A protein surface that mixes charged side chains with aromatic and aliphatic ones poses an awkward problem: a binder must cover the nonpolar parts without depriving the charges of water or a partner. The surface studied here belonged to a protein encoded by plasmid pRGI00460 of an uncultured bacterium, and the binder was an antibody Fv.

Target sequence: MDVVIRDAKTIEEFKNRRADMEQRATHYYETHRAACEDWRDGEPSRALYSWDGSFIVEYTSGRWWHYRDTSSGVEWY

Starting Fv: VH: QVQLVQSGAEVKKPGSSVKVSCKASGGSFSEYVIGWVRQAPGQGLEWMGVIDPLLDKADYPQRFQGRVTITADESTATAYMELRSLRSDDTAVYYCARIIILYLGYRYLAYWGQGTLVTVSS VL: DIQMTQSPSSLSASVGDRVTITCRASDMIDSFVNWYQHKPGEAPKLLIYSASSLHTGVPSRFSGSGSGTDFTLTINNLQPEDFATYYCQQNFNKPISFGGGTKVEIK

A model of the two together, with the target as the first chain:
């Protein structure tokens, strides 16, 4: 899984942010897939923050989803 | 060094449209998220919208929906903002700026163009 | 939409003064606030991002603080080049919005 990181100033900072973003992408993937009867998008291939502040996970299907945390759980759109 | 160079000043009549260009140099244009901000005389800064060339997606605040179109041409590394049905209160300096997107979704407007004065008068 | 209420709208100060400018957001916006300096005839310039982070090349006499709804830009040891209009800007939720501005004038 590729992760887009734009502002890390040290190698350690880059590694920590990459790990955190990969873990966040995995969490969103697992939550989203679990809510679907027939998941067709495959596995996470790329993750980034959007210009609007939402977290994007791209899948091996080529499909992109926006994710965010809410008081009632994970939303995707 | 990233530079954004805008088209020159324009004088327009009410009811017409204007299209301001914003040419980027330095780096890959497909990674540039370009926002547009204007300032009317005696007023503050006003957000007009954004284009993300990677996603080929533009977004506009409600007050400009239907009047503004923001586009990008990857082959010329140029973003465009078109404002239609011009009124005298659209007289302003129009700026483009690159949006820098940070970890956790923080972002800011950096690398501003020089501004384009658009005057709308009869 | 999130509105940013900036105060004061203008202030007069002398070289060497410490000035404080505030912004209040209409909703909780965490630290999703930037500060810009704008002089007539020039493009706006980023000073502070993420409420308190100093942008590269900005003098350390500028500082930002706050989280939640209340934010402050502080200029210590005001210099002649600091006479400008200052804007806060939220980027917590779309549409992006700016405060009304604070004009800092020479006394």
């Amino acid at each position: 899984m590729d992760v887009v990181i734009r502002d890390a100033k040290t190698i350690e900072e880059f590694k920590n942010r990459r790990a955190d973003m990969e873990q966040r992408a995995t969490h969103y993937y697992e939550t989203h897939r679990a809510a679907c009867e027939d998941w067709r998008d495959g596995e996470p291939s790329r993750a980034l923050y959007s210009w609007d502040g939402s977290f994007i996970v791209e899948y091996t299907s080529g499909r992109w989803w926006h994710y965010r945390d809410t008081s009632s759980g994970v939303e995707w759109y | 060094q990233v530079q954004l160079v805008q088209s020159g000043a324009e004088v327009k009549k009410p009811g017409s449209s204007v299209k301001v260009s914003c040419k980027a140099s330095g780096g890959s244009f497909s990674e540039y998220v370009i926002g547009w901000v204007r300032q009317a005389p005696g007023q503050g800064l006003e957000w007009m919208g954004v284009i993300d060339p990677l996603l080929d997606k533009a977004d506009y605040p409600q007050r400009f929906q239907g009047r503004v179109t923001i586009t990008a041409d990857e082959s010329t590394a140029t973003a465009y903002m078109e404002l239609r049905s011009l009124r005298s209160d659209d007289t302003a300096v129009y700026y483009c700026a690159r949006i820098i997107i940070l970890y956790l979704g923080y972002r800011y407007l950096a690398y501003w163009g020089q501004g384009t004065l658009v005057t709308v008068s009869s | 939409d999130i509105q940013m209420t900036q105060s004061p709208s203008s202030l007069s100060a002398s070289v060497g003064d410490r000035v404080t400018i505030t912004c209040r957001a209409s909703d909780m916006i965490d630290s999703f606030v930037n500060w810009y300096q704008h002089k007539p005839g020039e493009a706006p310039k980023l000073l502070i991002y993420s409420a308190s982070s100093l942008h590269t090349g900005v003098p350390s006499r500028f500082s930002g603080s706050g989280s939640g709804t209340d934010f402050t830009l502080t200029i210590n040891n005001l210099q002649p080049e600091d006479f400008a209009t200052y804007y806060c800007q939220q980027n917590f939720n779309k549409p992006i919005s700016f405060g009304g501005g604070t004009k800092v004038e020479i006394k």

All structures and changes in binding were predicted by computation, and none was confirmed by measurement. Numbering runs sequentially along each chain, without an antibody numbering scheme, and binder residues are marked VH or VL. Each mutant was built on and compared with the best design so far, called the working design.

The starting Fv could not be placed reliably on the target, so its residues had no assignable contacts. The first mutant, VH I101V/G105L, shortened one CDR-H3 side chain and added another. The modeled complex suggested looser binding. The placement remained uncertain, leaving no contacts to explain the result.

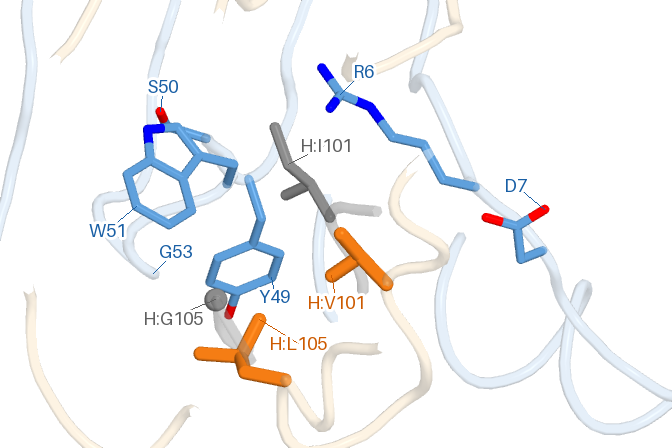
VH I101V/G105L near target R6, D7, Y49 and W51, with old side chains gray, new ones orange and target residues blue. Dashes in these pictures mark polar contacts in a single prediction; some don't hold up in repeat predictions, and the text doesn't count them.

VH L55D/L104I replaced leucines in CDR-H2 and CDR-H3, neither with a known partner. Predicted binding got worse. No dependable complex emerged, and the cost of the new charge could not be separated from that of the altered branching.

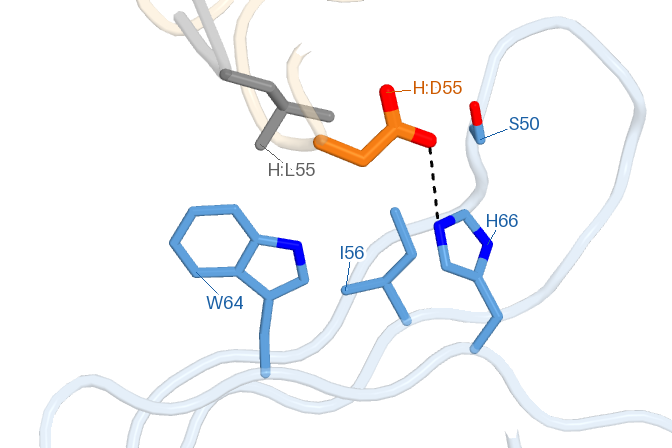
VH L55D near target S50, I56, W64 and H66.

VH G105W put the largest side chain on a glycine with no assigned contacts. Computed binding went down, again without a settled orientation. Both mutants that replaced this glycine lost ground, so the loop may have needed its flexibility or small size.

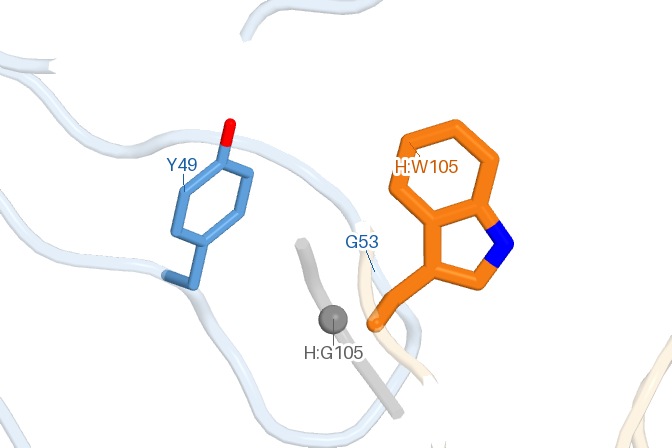
VH G105W near target Y49 and G53.

VH L104I/Y106I was combined with VL S53N in CDR-L2, all at positions whose partners were unknown. The predicted outcome was essentially a draw. The Fv still found no definite position, and the starting sequence was kept.

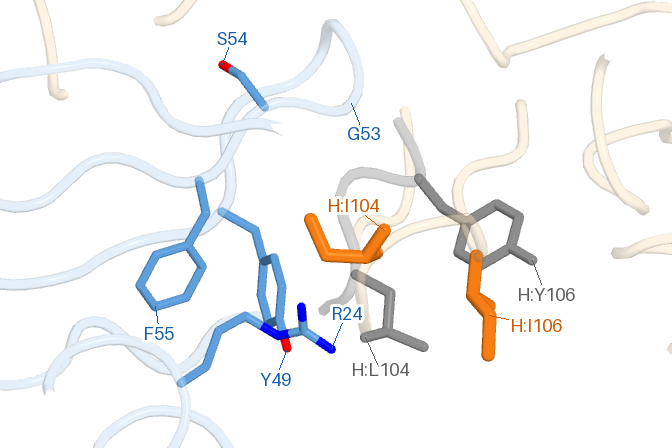
VH L104I/Y106I near target R24, Y49, G53 and F55.

VH I99W/I100V/Y103D altered a further set of CDR-H3 residues without assigned contacts. In the prediction it improved binding, and it became the working design. A defined complex now appeared: VH W99 lay against target W51, VH V100 against target D7, and VH D103 against target R17 and Y49. The aspartate formed a salt bridge with that arginine, though it also came close to the like charge of target D20. Aromatic packing and charge pairing plausibly fixed the loop together, but no replacement could be credited alone.

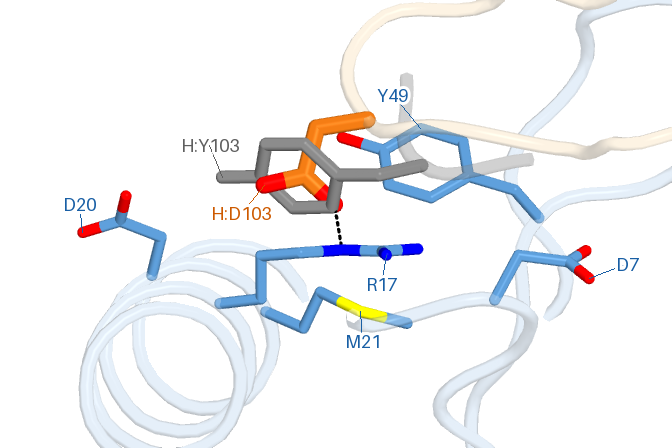
VH Y103D near target R17, D20 and Y49.

VH R107G removed a CDR-H3 side chain that had hydrogen-bonded to the backbone of target W51 and D52 and rested against both and against G53. Modeled binding worsened. Glycine made no lasting contact, and VH I101 lost its backbone hydrogen bond to target D7. New contacts from VH W99 and VL I96 to target W51 apparently could not make up for the vacated space.

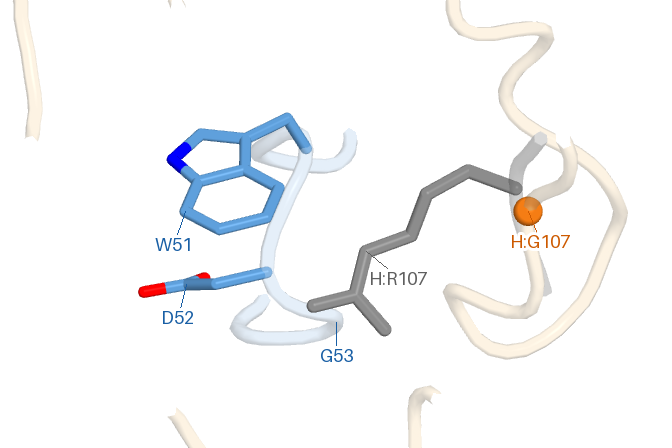
VH R107G near target W51, D52 and G53.

VH R107H offered the same target loop an imidazole in place of the arginine. The model suggested looser binding, and the Fv could no longer be positioned with confidence. A short, rigid ring may have been unable either to reach the backbone or to fit against the loop.

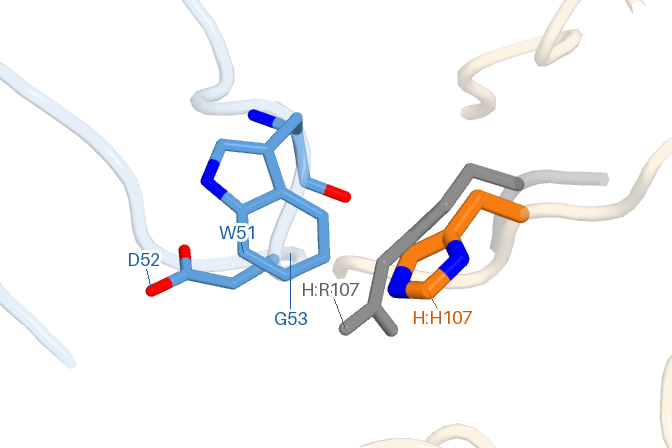
VH R107H near target W51, D52 and G53.

VH D52G/D103G/R107G stripped away the salt bridges from VH D52 to target R6 and from VH D103 to target R17, along with the hold of VH R107 on the target W51 loop. Predicted binding got far worse, and the defined complex disappeared. The loss exceeded that of VH R107G alone, suggesting that at least one of the aspartates also mattered.

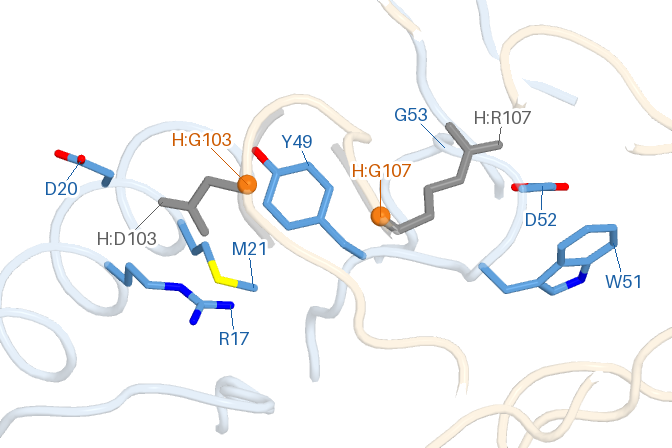
VH D103G/R107G, laid onto the earlier design's pose, near target R17, Y49, W51 and D52.

VH V33A/Y106R changed a CDR-H1 valine that had packed against target W51 and a CDR-H3 tyrosine with no persistent contact. Computed binding went up, and both replacements were carried forward. VH A33 only grazed the tryptophan and VH R106 found no steady partner, but VH E31 gained a backbone hydrogen bond to target R6, and VH L54 settled against target R6 and L48. The smaller residue may have let the neighboring loops seat better, although its effect was not isolated. Notably, the gain came despite loss of the salt bridge between VH D103 and target R17.

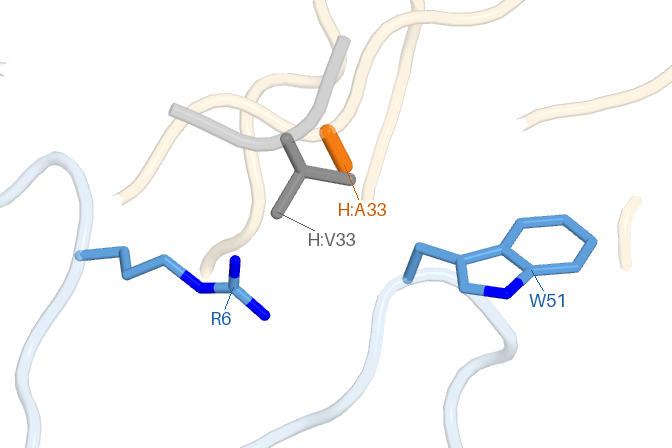
VH V33A near target R6 and W51.

VH L104Y replaced a residue that had engaged target Y49 through a backbone hydrogen bond. The predicted outcome was little changed, and leucine was retained. Tyrosine preserved that bond, added one to target D20 and lay against target R24, while VH L102 lost its backbone bond to target R17. The gains and the loss may have roughly canceled.

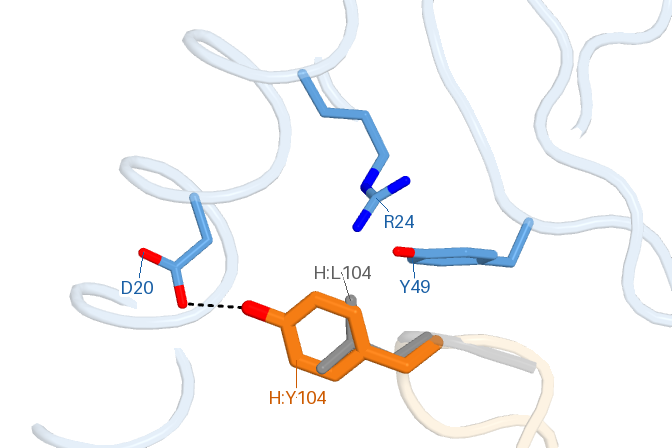
VH L104Y near target D20, R24 and Y49.

VH L102M/D103T changed the leucine whose backbone bonded to target R17 and the aspartate that packed against target R17 and Y49. By the calculation, it impaired binding. Threonine kept that packing, but methionine merely leaned on the arginine without the hydrogen bond, and VH R107 slipped off target W51. Removing a negative charge beside the target arginine may have contributed, even without a direct salt bridge.

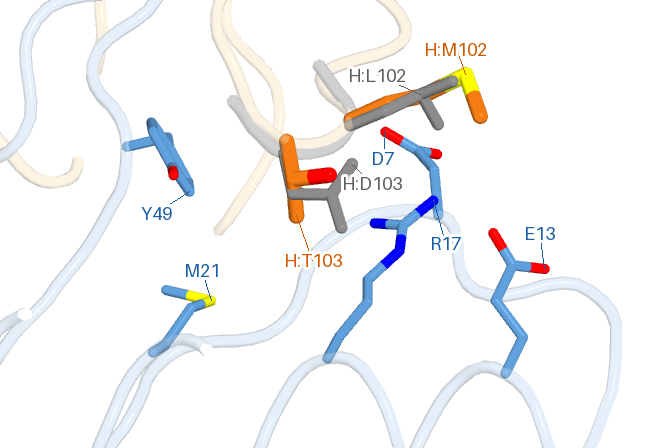
VH L102M/D103T near target E13, R17 and Y49.

VH L102W/D103R put much larger side chains at the same positions beside target R17 and Y49. Modeled binding worsened sharply. Tryptophan lay against target E13 instead, and the new arginine scarcely reached target Y49. VH I101 lost its contacts with target D7 and S50, and VH L54 moved from target R6 to V4. Bulk, together with a positive charge near target R17, probably disturbed the loop.

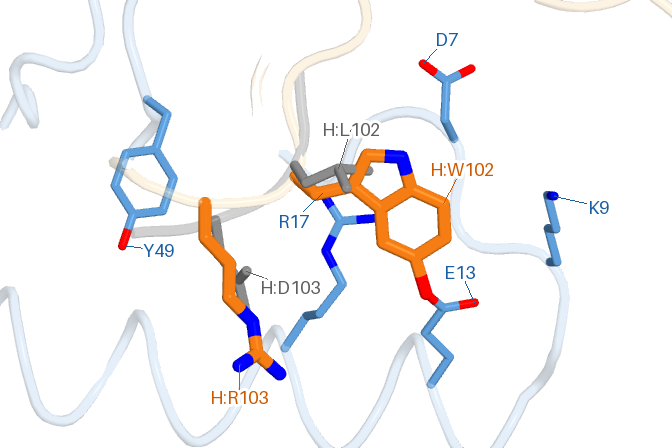
VH L102W/D103R near target E13, R17 and Y49.

VH R107I returned to the arginine that bonded to the backbone of target W51 and D52. The modeled complex suggested about the same binding, so arginine stayed. Isoleucine packed against target W51 and G53, and VL N91 picked up a hydrogen bond to the backbone of that tryptophan. VH L102 and L104 gained packing, while contacts with target D7 and L48 were lost. Set beside the glycine and histidine mutants, which were made on an earlier design, this implied that well-fitting aliphatic bulk could stand in for the arginine's hydrogen bonds.

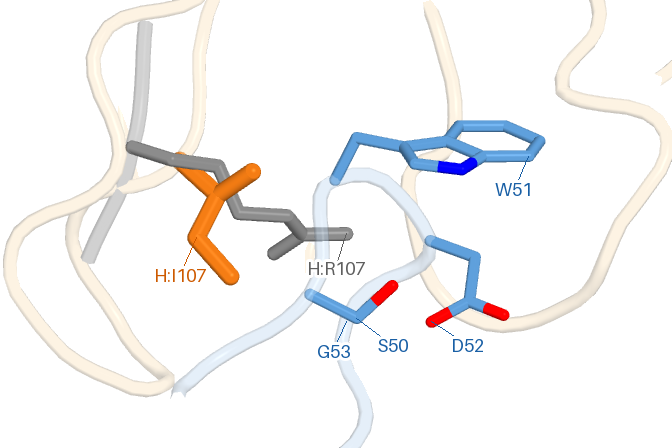
VH R107I near target W51, D52 and G53.

VH R98K exchanged the basic residue at the base of CDR-H3, which had formed a salt bridge with target D7. Predicted binding got better, and this mutant became the working design. Lysine kept the bridge, and VH E31 now also packed against target R6. The more compact charged group may have suited the space, though so small a change in contacts explained the gain only in part.

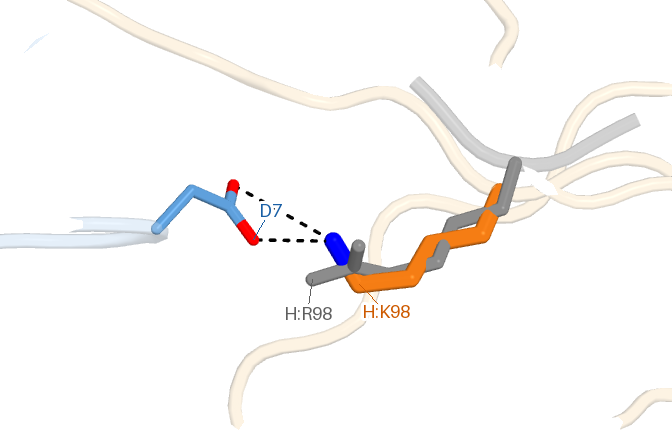
VH R98K near target D7.

VH D52H/D56Y replaced two CDR-H2 aspartates. The former had paired with target R6, bonded to the backbone of target W51 and packed against that residue, while the latter had rested on target W64. Computed binding fell steeply. The Fv shifted, leaving histidine only glancing contacts and tyrosine no stable ones, and VH I101 lost its backbone bonds to target D7 and R17. Loss of a small carboxylate that served both target R6 and W51 was a likely cause, although the tyrosine could have shared the blame.

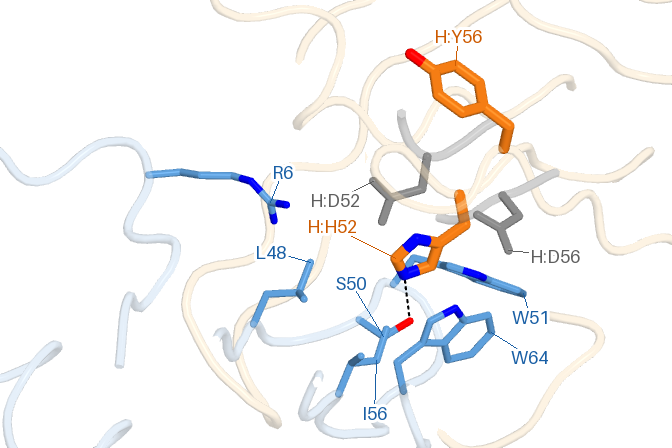
VH D52H/D56Y near target R6, W51 and W64.

VH A33I/D56V was combined with VL K94F in CDR-L3. The alanine had brushed target R6 and W51, the aspartate had lain on target W64, and the lysine had packed against target W51 and D52, forming a salt bridge with the latter. The predicted outcome was a large loss. Isoleucine pressed against target R6 and W51, valine lost touch with target W64, and phenylalanine kept the packing without the charge pair. VH E31 lost its hydrogen bond to target R6, and VH D52 its hold on target W51. Crowding at VH position 33 would fit the earlier gain with alanine, but any of the replacements could have contributed.

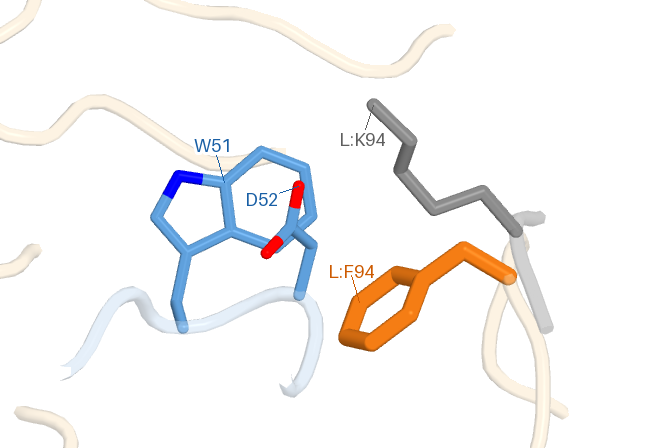
VL K94F near target W51 and D52.

The best design overall was therefore VH V33A/R98K/I99W/I100V/Y103D/Y106R with VL unchanged. It had a confidently modeled interface and was predicted to bind far better than the starting Fv.

Final Fv: VH: QVQLVQSGAEVKKPGSSVKVSCKASGGSFSEYAIGWVRQAPGQGLEWMGVIDPLLDKADYPQRFQGRVTITADESTATAYMELRSLRSDDTAVYYCAKWVILDLGRRYLAYWGQGTLVTVSS VL: DIQMTQSPSSLSASVGDRVTITCRASDMIDSFVNWYQHKPGEAPKLLIYSASSLHTGVPSRFSGSGSGTDFTLTINNLQPEDFATYYCQQNFNKPISFGGGTKVEIK

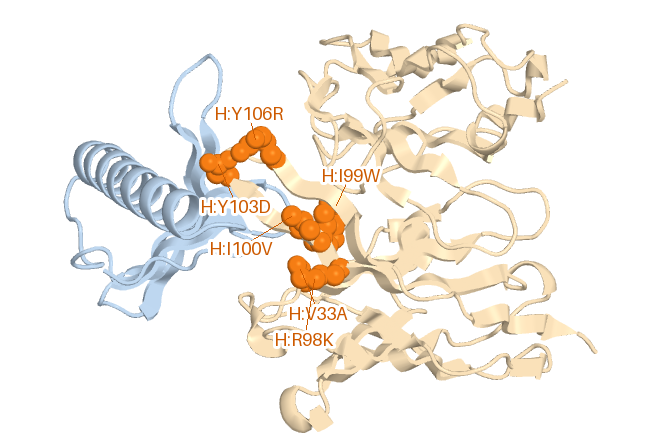
The whole final complex, with the target pale blue, the binder pale orange and side chains that differ from the start as orange spheres.

Taken together, the predictions favored a binder that surrounded target W51, here with VH W47, V50, D52, D59, W99 and I101 and VL K94. They favored complementary charges around that center: aspartate at VH 52 for target R6, lysine at VH 98 for target D7, and lysine at VL 94 for target D52. The CDR-H3 backbone from VH 101 to 104 supplied hydrogen bonds to target D7, R17 and Y49, and VH 107 needed a side chain that fitted the target W51 loop, either arginine or isoleucine. The best designs also kept a small residue at VH 33, aspartates at VH 56 and 103, and glycine at VH 105, though that evidence came mostly from combined replacements or uncertain complexes. The predictions argued against glycine or histidine at VH 107, bulk and positive charge at VH 102 and 103, and trading the interface's charged side chains for larger rings.